Biochemist: The target is a META domain-containing protein from Weeksellaceae, with this sequence: MKYTIQAILLFFFLGLTSCLPTKTVTESKTVTSEISDLSGKWNIDDGGDYIIFEDATKKMVMKTACGIITADYTKINQAIIFNHLKQVNSDCEIPQNMIQNLQKTAYFKVKSSNQITFYDEAHLEKLTLKLIK

The starting design is a 70-residue minibinder: SIEERRLYLAARLMRLRAERQDAVAADPGGPNAERNRRLIVRIQELIVELVANQDSEAVFREVEAFLAAV

A model of the two together, with the target as the first chain:
């Protein structure tokens, strides 16, 4: 069974595998793999704030009403952590809970083709993002 | 759930790796640099094993024991 996981990872790039199997292979996995690349602009919690991810560089920029937060991140499958958070251009105090939500994020779950939710190590929701466009 | 446990263990390993990488960068010739480099390698191996063996209780326990020891 230990090689089944490796075959699943390869499905993101081809669409075959050792049993063939199996026809779920041919289509259902593409939805999940579309979300696993976070690149793009994402609305935060249906508000005016947004995050831009660039998966090629693992850089993120969050734009809030009070300023900009930058970070890099490491992502393996749905596990994700943000590193080196830096506040830039603060016109007012960025809510501390937003900073903590980024710091505590441990993984995300795909909710739909354009929606993901970030969770902490205690499995509590931290942010919900909707892809813009 | 088992997927949530796997993901948070991966995140803890990723955080520890990032901390050890930052420590090496800050003091690459320091007294702990070689220990930190060995830890980074071991953490990388555990991350690979965790991803490759989804839902393996033996792997989960190995990772948890490692995290408890550091």

Where does it sit?

Structural biologist: Its first helix lies against target strands around Ile81 and Tyr107, and reaches the loop residues His84 and Glu121. Every structure and outcome here is computed rather than measured. Each variant is compared with the working design, the best one so far.

Biochemist: Does M14F weaken binding?

Structural biologist: Yes, predicted binding falls sharply. Binder Met14 rests against target Thr74, Lys75, Ile76, Ala79, Ile80 and Ile81, whereas the Phe14 variant cannot be placed reliably. Flexible methionine probably follows this strand surface in a way a rigid ring cannot.

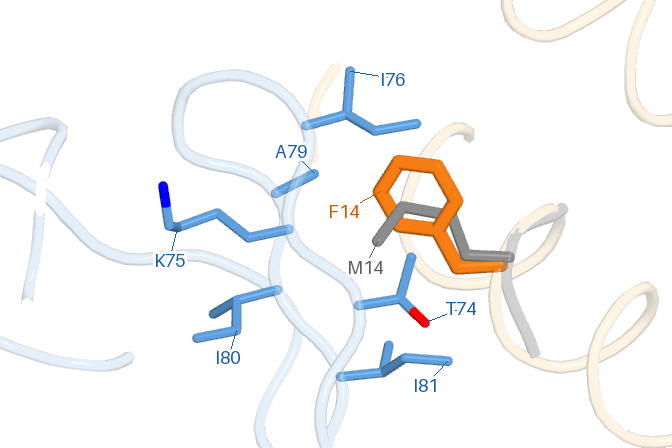
M14F is laid onto the earlier pose, with the old side chain gray, the new one orange, and target residues including Ile76 and Ile81 blue. In every panel, a dashed line is a polar contact in that particular model; a bond that most other predictions lack is treated as absent in the text.

Biochemist: If the working design acquires R15T, which way does binding move?

Structural biologist: Far downward, the prediction says. Binder Arg15 touches target Ile81, hydrogen-bonds to the backbone of Gln103 and Thr105, and forms a salt bridge with Glu121. Short, neutral threonine presumably cannot span that network, and no dependable pose emerges.

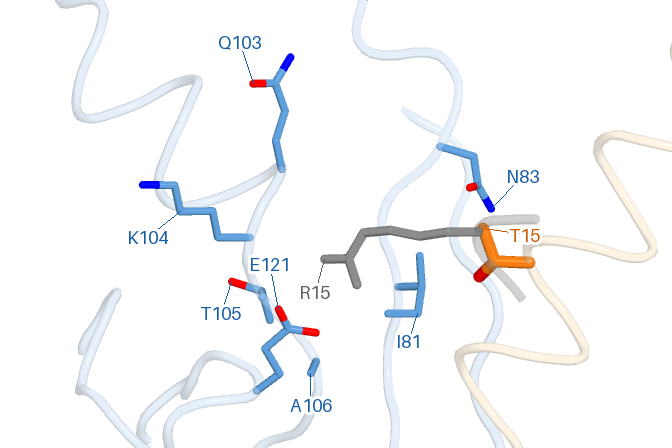
R15T is shown with target residues including Ile81, Gln103, Thr105 and Glu121.

Biochemist: How would E4Q change engagement with the target?

Structural biologist: Modelled engagement stays about the same. Binder Glu4 lies against target Tyr107 and Lys109, pairing with the lysine's charge; Gln4 touches target His123 instead. The salt bridge seems dispensable, but with no gain, Glu4 stays.

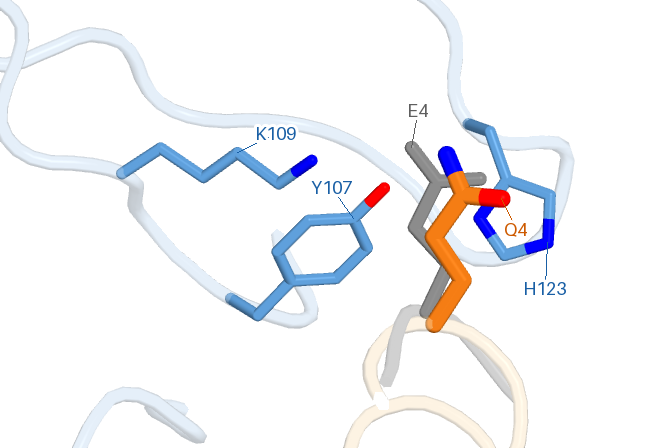
E4Q is shown with target Tyr107, Lys109 and His123.

Biochemist: Does A11P give the target a stronger partner?

Structural biologist: No, a roughly equivalent one is predicted, so alanine stays. Binder Ala11 touches target Ala106, and Pro11 also reaches Ala79. Binder Arg12 gains a salt bridge to target Glu121, and binder Asp22 settles against target His84, while binder Glu4 and Leu7 lose target Lys109 and Gln78, respectively. Proline usually strains a helix, but its compactness may suit this spot.

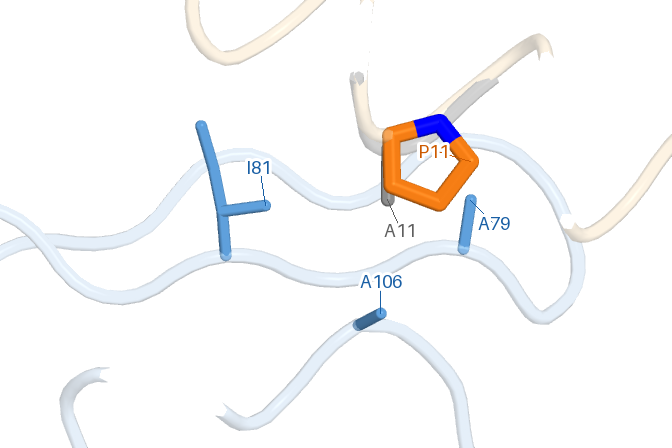
A11P is shown with target Ala79, Ile81 and Ala106.

Biochemist: Would one expect L7K to bind less well?

Structural biologist: Yes, much weaker binding is expected. Binder Leu7 nestles among target Gln78, Ala79 and Tyr107, and with lysine the binder's placement becomes uncertain. Burying a charge in this largely nonpolar patch is probably costly.

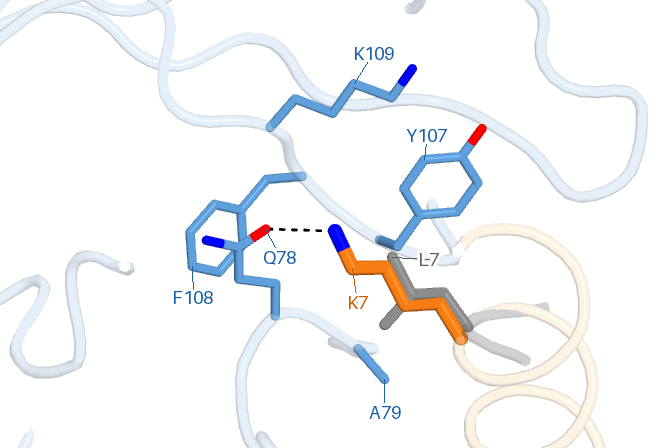
L7K is shown with target residues including Gln78, Ala79 and Tyr107.

Biochemist: Does Q54I weaken binding?

Structural biologist: No, predicted binding looks unaffected, and the change is not kept. Neither side chain at this binder loop position holds a steady target contact. Elsewhere, binder Asp22 gains packing with target His84, while binder Arg15 loses its hydrogen bond to target Gln103.

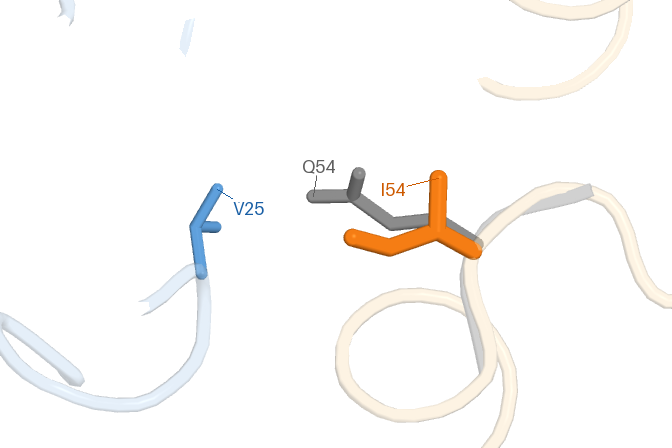
Q54I is shown with target Val25, the old binder laid onto the new pose.

Biochemist: Suppose the working design takes M14Y. Where does binding go?

Structural biologist: Steeply down, in the prediction. Methionine's broad contact with the target strands gives way to no trustworthy pose. Tyrosine fares like phenylalanine, which suggests the ring is the trouble, with or without a hydroxyl.

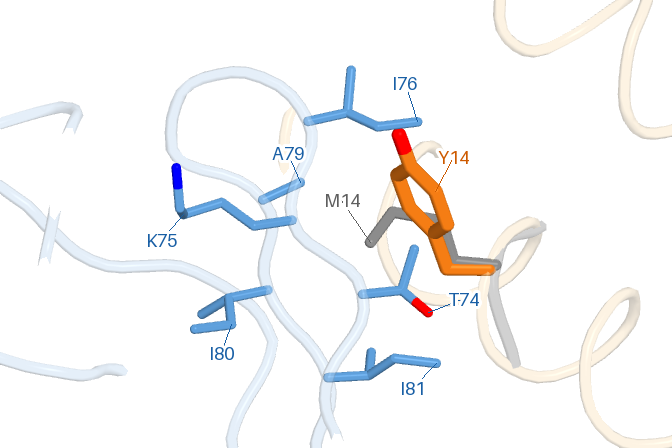
M14Y is laid onto the earlier pose, beside target residues including Ile76 and Ile81.

Biochemist: How would A11F alter engagement?

Structural biologist: It greatly weakens computed engagement. Binder Ala11 meets target Ala106 with just a methyl group, and the variant has no convincing placement. A phenyl ring probably holds the helix off the strand.

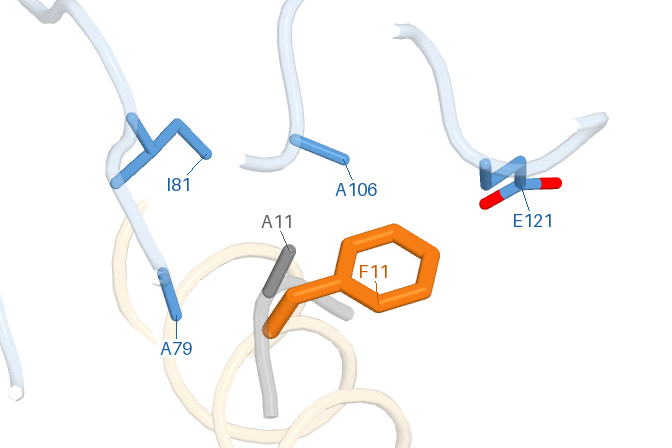
A11F is shown with target Ala79, Ile81, Ala106 and Glu121.

Biochemist: Does A11L make a stronger partner?

Structural biologist: No, a far weaker one is predicted, with no reliable pose to replace alanine's fit against target Ala106. Leucine suits helices and proline does not, yet of the two only proline is tolerated, so space looks like the constraint.

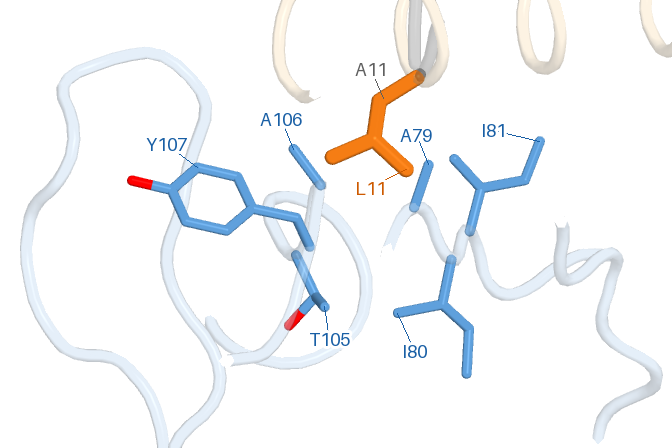
A11L is laid onto the earlier pose, beside target residues including Ala79 and Ala106.

Biochemist: Does L7V sacrifice binding strength?

Structural biologist: Yes, much of the predicted strength goes, and the binder has no clear position. Valine is nonpolar too, but shorter and less comfortable in a helix. It may fail to fill leucine's space between target Ala79 and Tyr107.

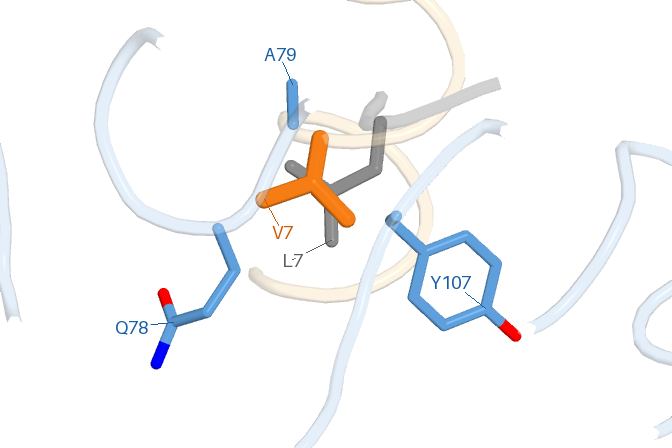
L7V is shown with target Gln78, Ala79 and Tyr107.

Biochemist: Would one anticipate poorer binding from L16S?

Structural biologist: No, better binding is expected, and L16S enters the working design. Neither leucine nor serine at this first-helix position steadily touches the target. Binder Asp22 gains packing against target His84, but that also happens in variants with no benefit, so the contacts do not explain the gain.

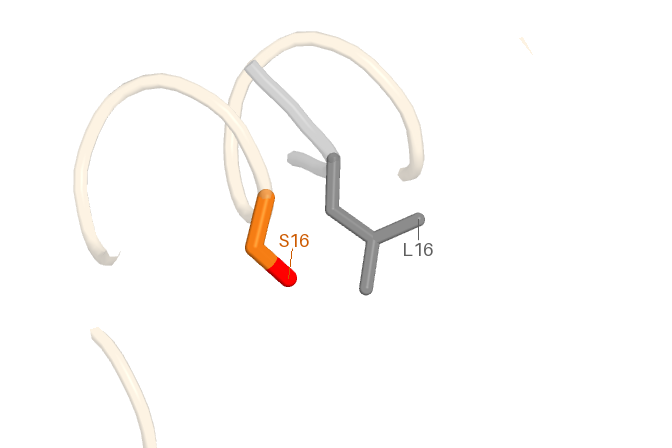
L16S is shown with no target residue close enough to draw.

Biochemist: Does R6Y weaken binding?

Structural biologist: No, it greatly strengthens predicted binding, and is carried forward with L16S. Binder Arg6, in the first helix, has no lasting target contact, while Tyr6 leans on target Asn77 and hydrogen-bonds to it. A ring with a polar tip suits an asparagine, and plausibly anchors the helix to this loop.

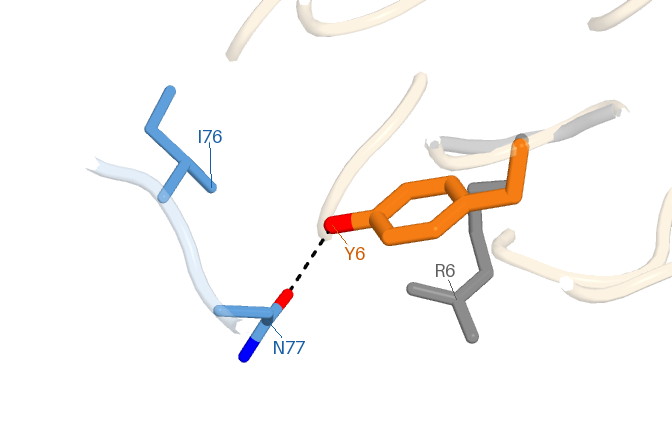
R6Y is shown with target Ile76 and Asn77, the old binder laid onto the new pose.

Biochemist: If V48I is added, which direction does binding take?

Structural biologist: Downward, by prediction, so valine stays. This position is in the binder's second helix, and neither residue makes a consistent target contact. The contacts leave the loss unexplained.

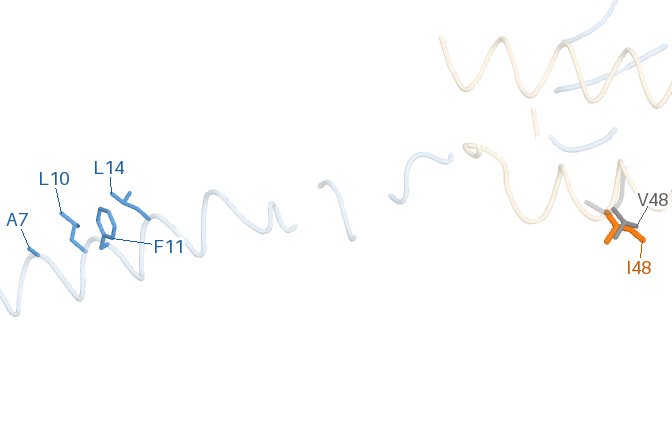
V48I is shown with target Ala7, Leu10, Phe11 and Leu14.

Biochemist: What would E62I do to engagement?

Structural biologist: It leaves modelled engagement essentially unchanged, and is not adopted. It swaps a charged side chain for a nonpolar one in the binder's third helix, but neither keeps contact with the target.

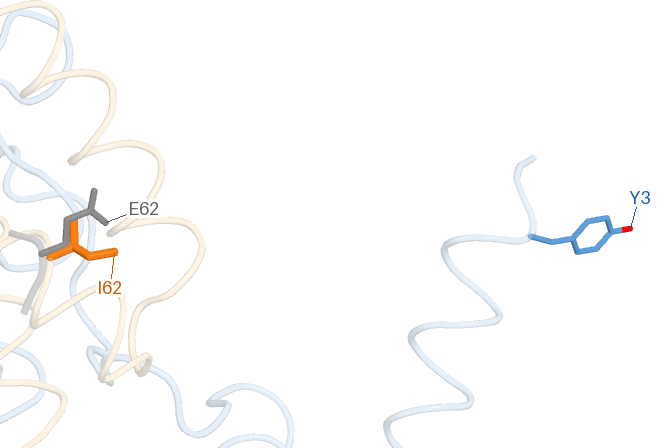
E62I is shown with target Tyr3.

Biochemist: Is the L7N variant a stronger partner than the working design?

Structural biologist: No, it is predicted to be much weaker. Binder Asn7 keeps leucine's contact with target Tyr107 but loses Gln78 and Ala79, and binder Met14 loses target Lys75. Together with lysine and valine, this suggests the patch needs both leucine's shape and its nonpolar character.

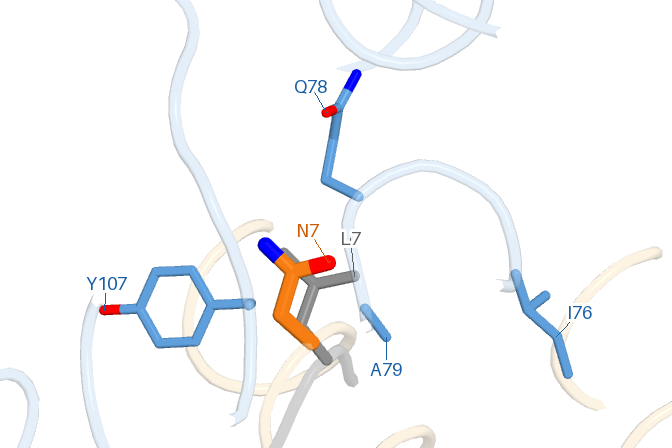
L7N is shown with target Ile76, Gln78, Ala79 and Tyr107.

Biochemist: Does Q54S cost binding strength?

Structural biologist: Yes, computed strength drops, so glutamine stays. Binder Gln54 now grazes target Asn77; serine loses that touch, and binder Met14 loses target Lys75. Since isoleucine is tolerated, size may matter more than the amide, though that variant comes from an earlier working design.

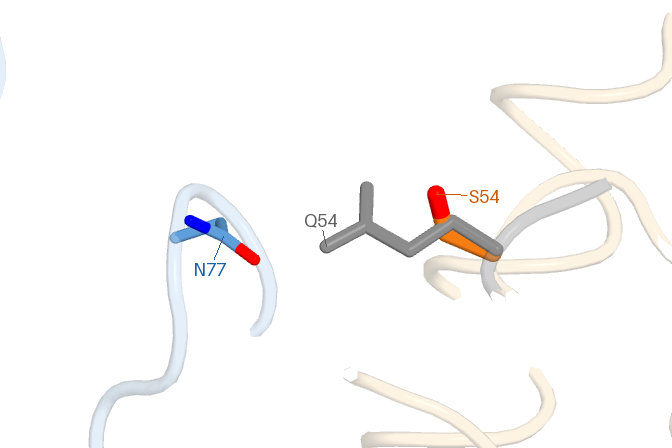
Q54S is shown with target Asn77.

Biochemist: Does Y8V sacrifice binding strength?

Structural biologist: No, predicted strength improves, and the change is kept. Binder Tyr8 touches target Glu121, while Val8 meets both Glu121 and Tyr107. The smaller side chain may let the helix settle against that ring. The gain comes even though binder Arg15 loses its hydrogen bond to target Gln103.

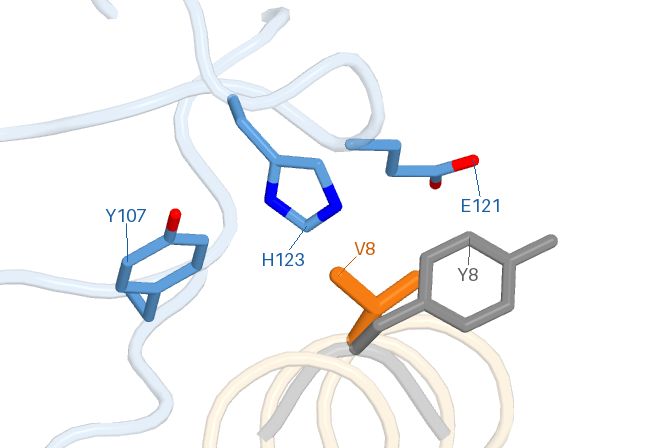
Y8V is shown with target Tyr107, Glu121 and His123.

Biochemist: Which design is best overall?

Structural biologist: R6Y+Y8V+L16S, which has a confidently modelled interface and is predicted to bind far better than the start. Its sequence is: SIEERYLVLAARLMRSRAERQDAVAADPGGPNAERNRRLIVRIQELIVELVANQDSEAVFREVEAFLAAV

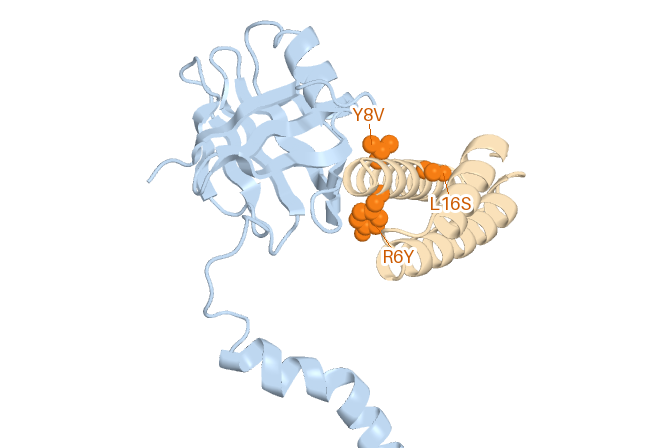
The final complex shows the target in pale blue and the binder in pale orange, with the R6Y+Y8V+L16S side chains as orange spheres.

Biochemist: So what does this target want from a binder?

Structural biologist: The predictions favor a helix with a closely fitted nonpolar face: binder Leu7 against target Ala79 and Tyr107, a compact residue at position 11 over target Ala106, and flexible Met14 across target Ile76 and Ile81. Beside them, they favor long, positive Arg15, reaching target Glu121 and the Thr105 backbone.

Around that core, they prefer binder Tyr6 hydrogen-bonded to target Asn77, Val8 against target Tyr107, and, for unclear reasons, Ser16. Binder Glu4's salt bridge looks optional, while Arg12 and Asp22 make contacts whose worth no variant isolates.

In the binder, they disfavor aromatic rings at 14, bulk at 11, charged, polar or shorter replacements at 7, and a short, neutral residue at 15. Less severely, they also count against isoleucine at 48 and serine at 54.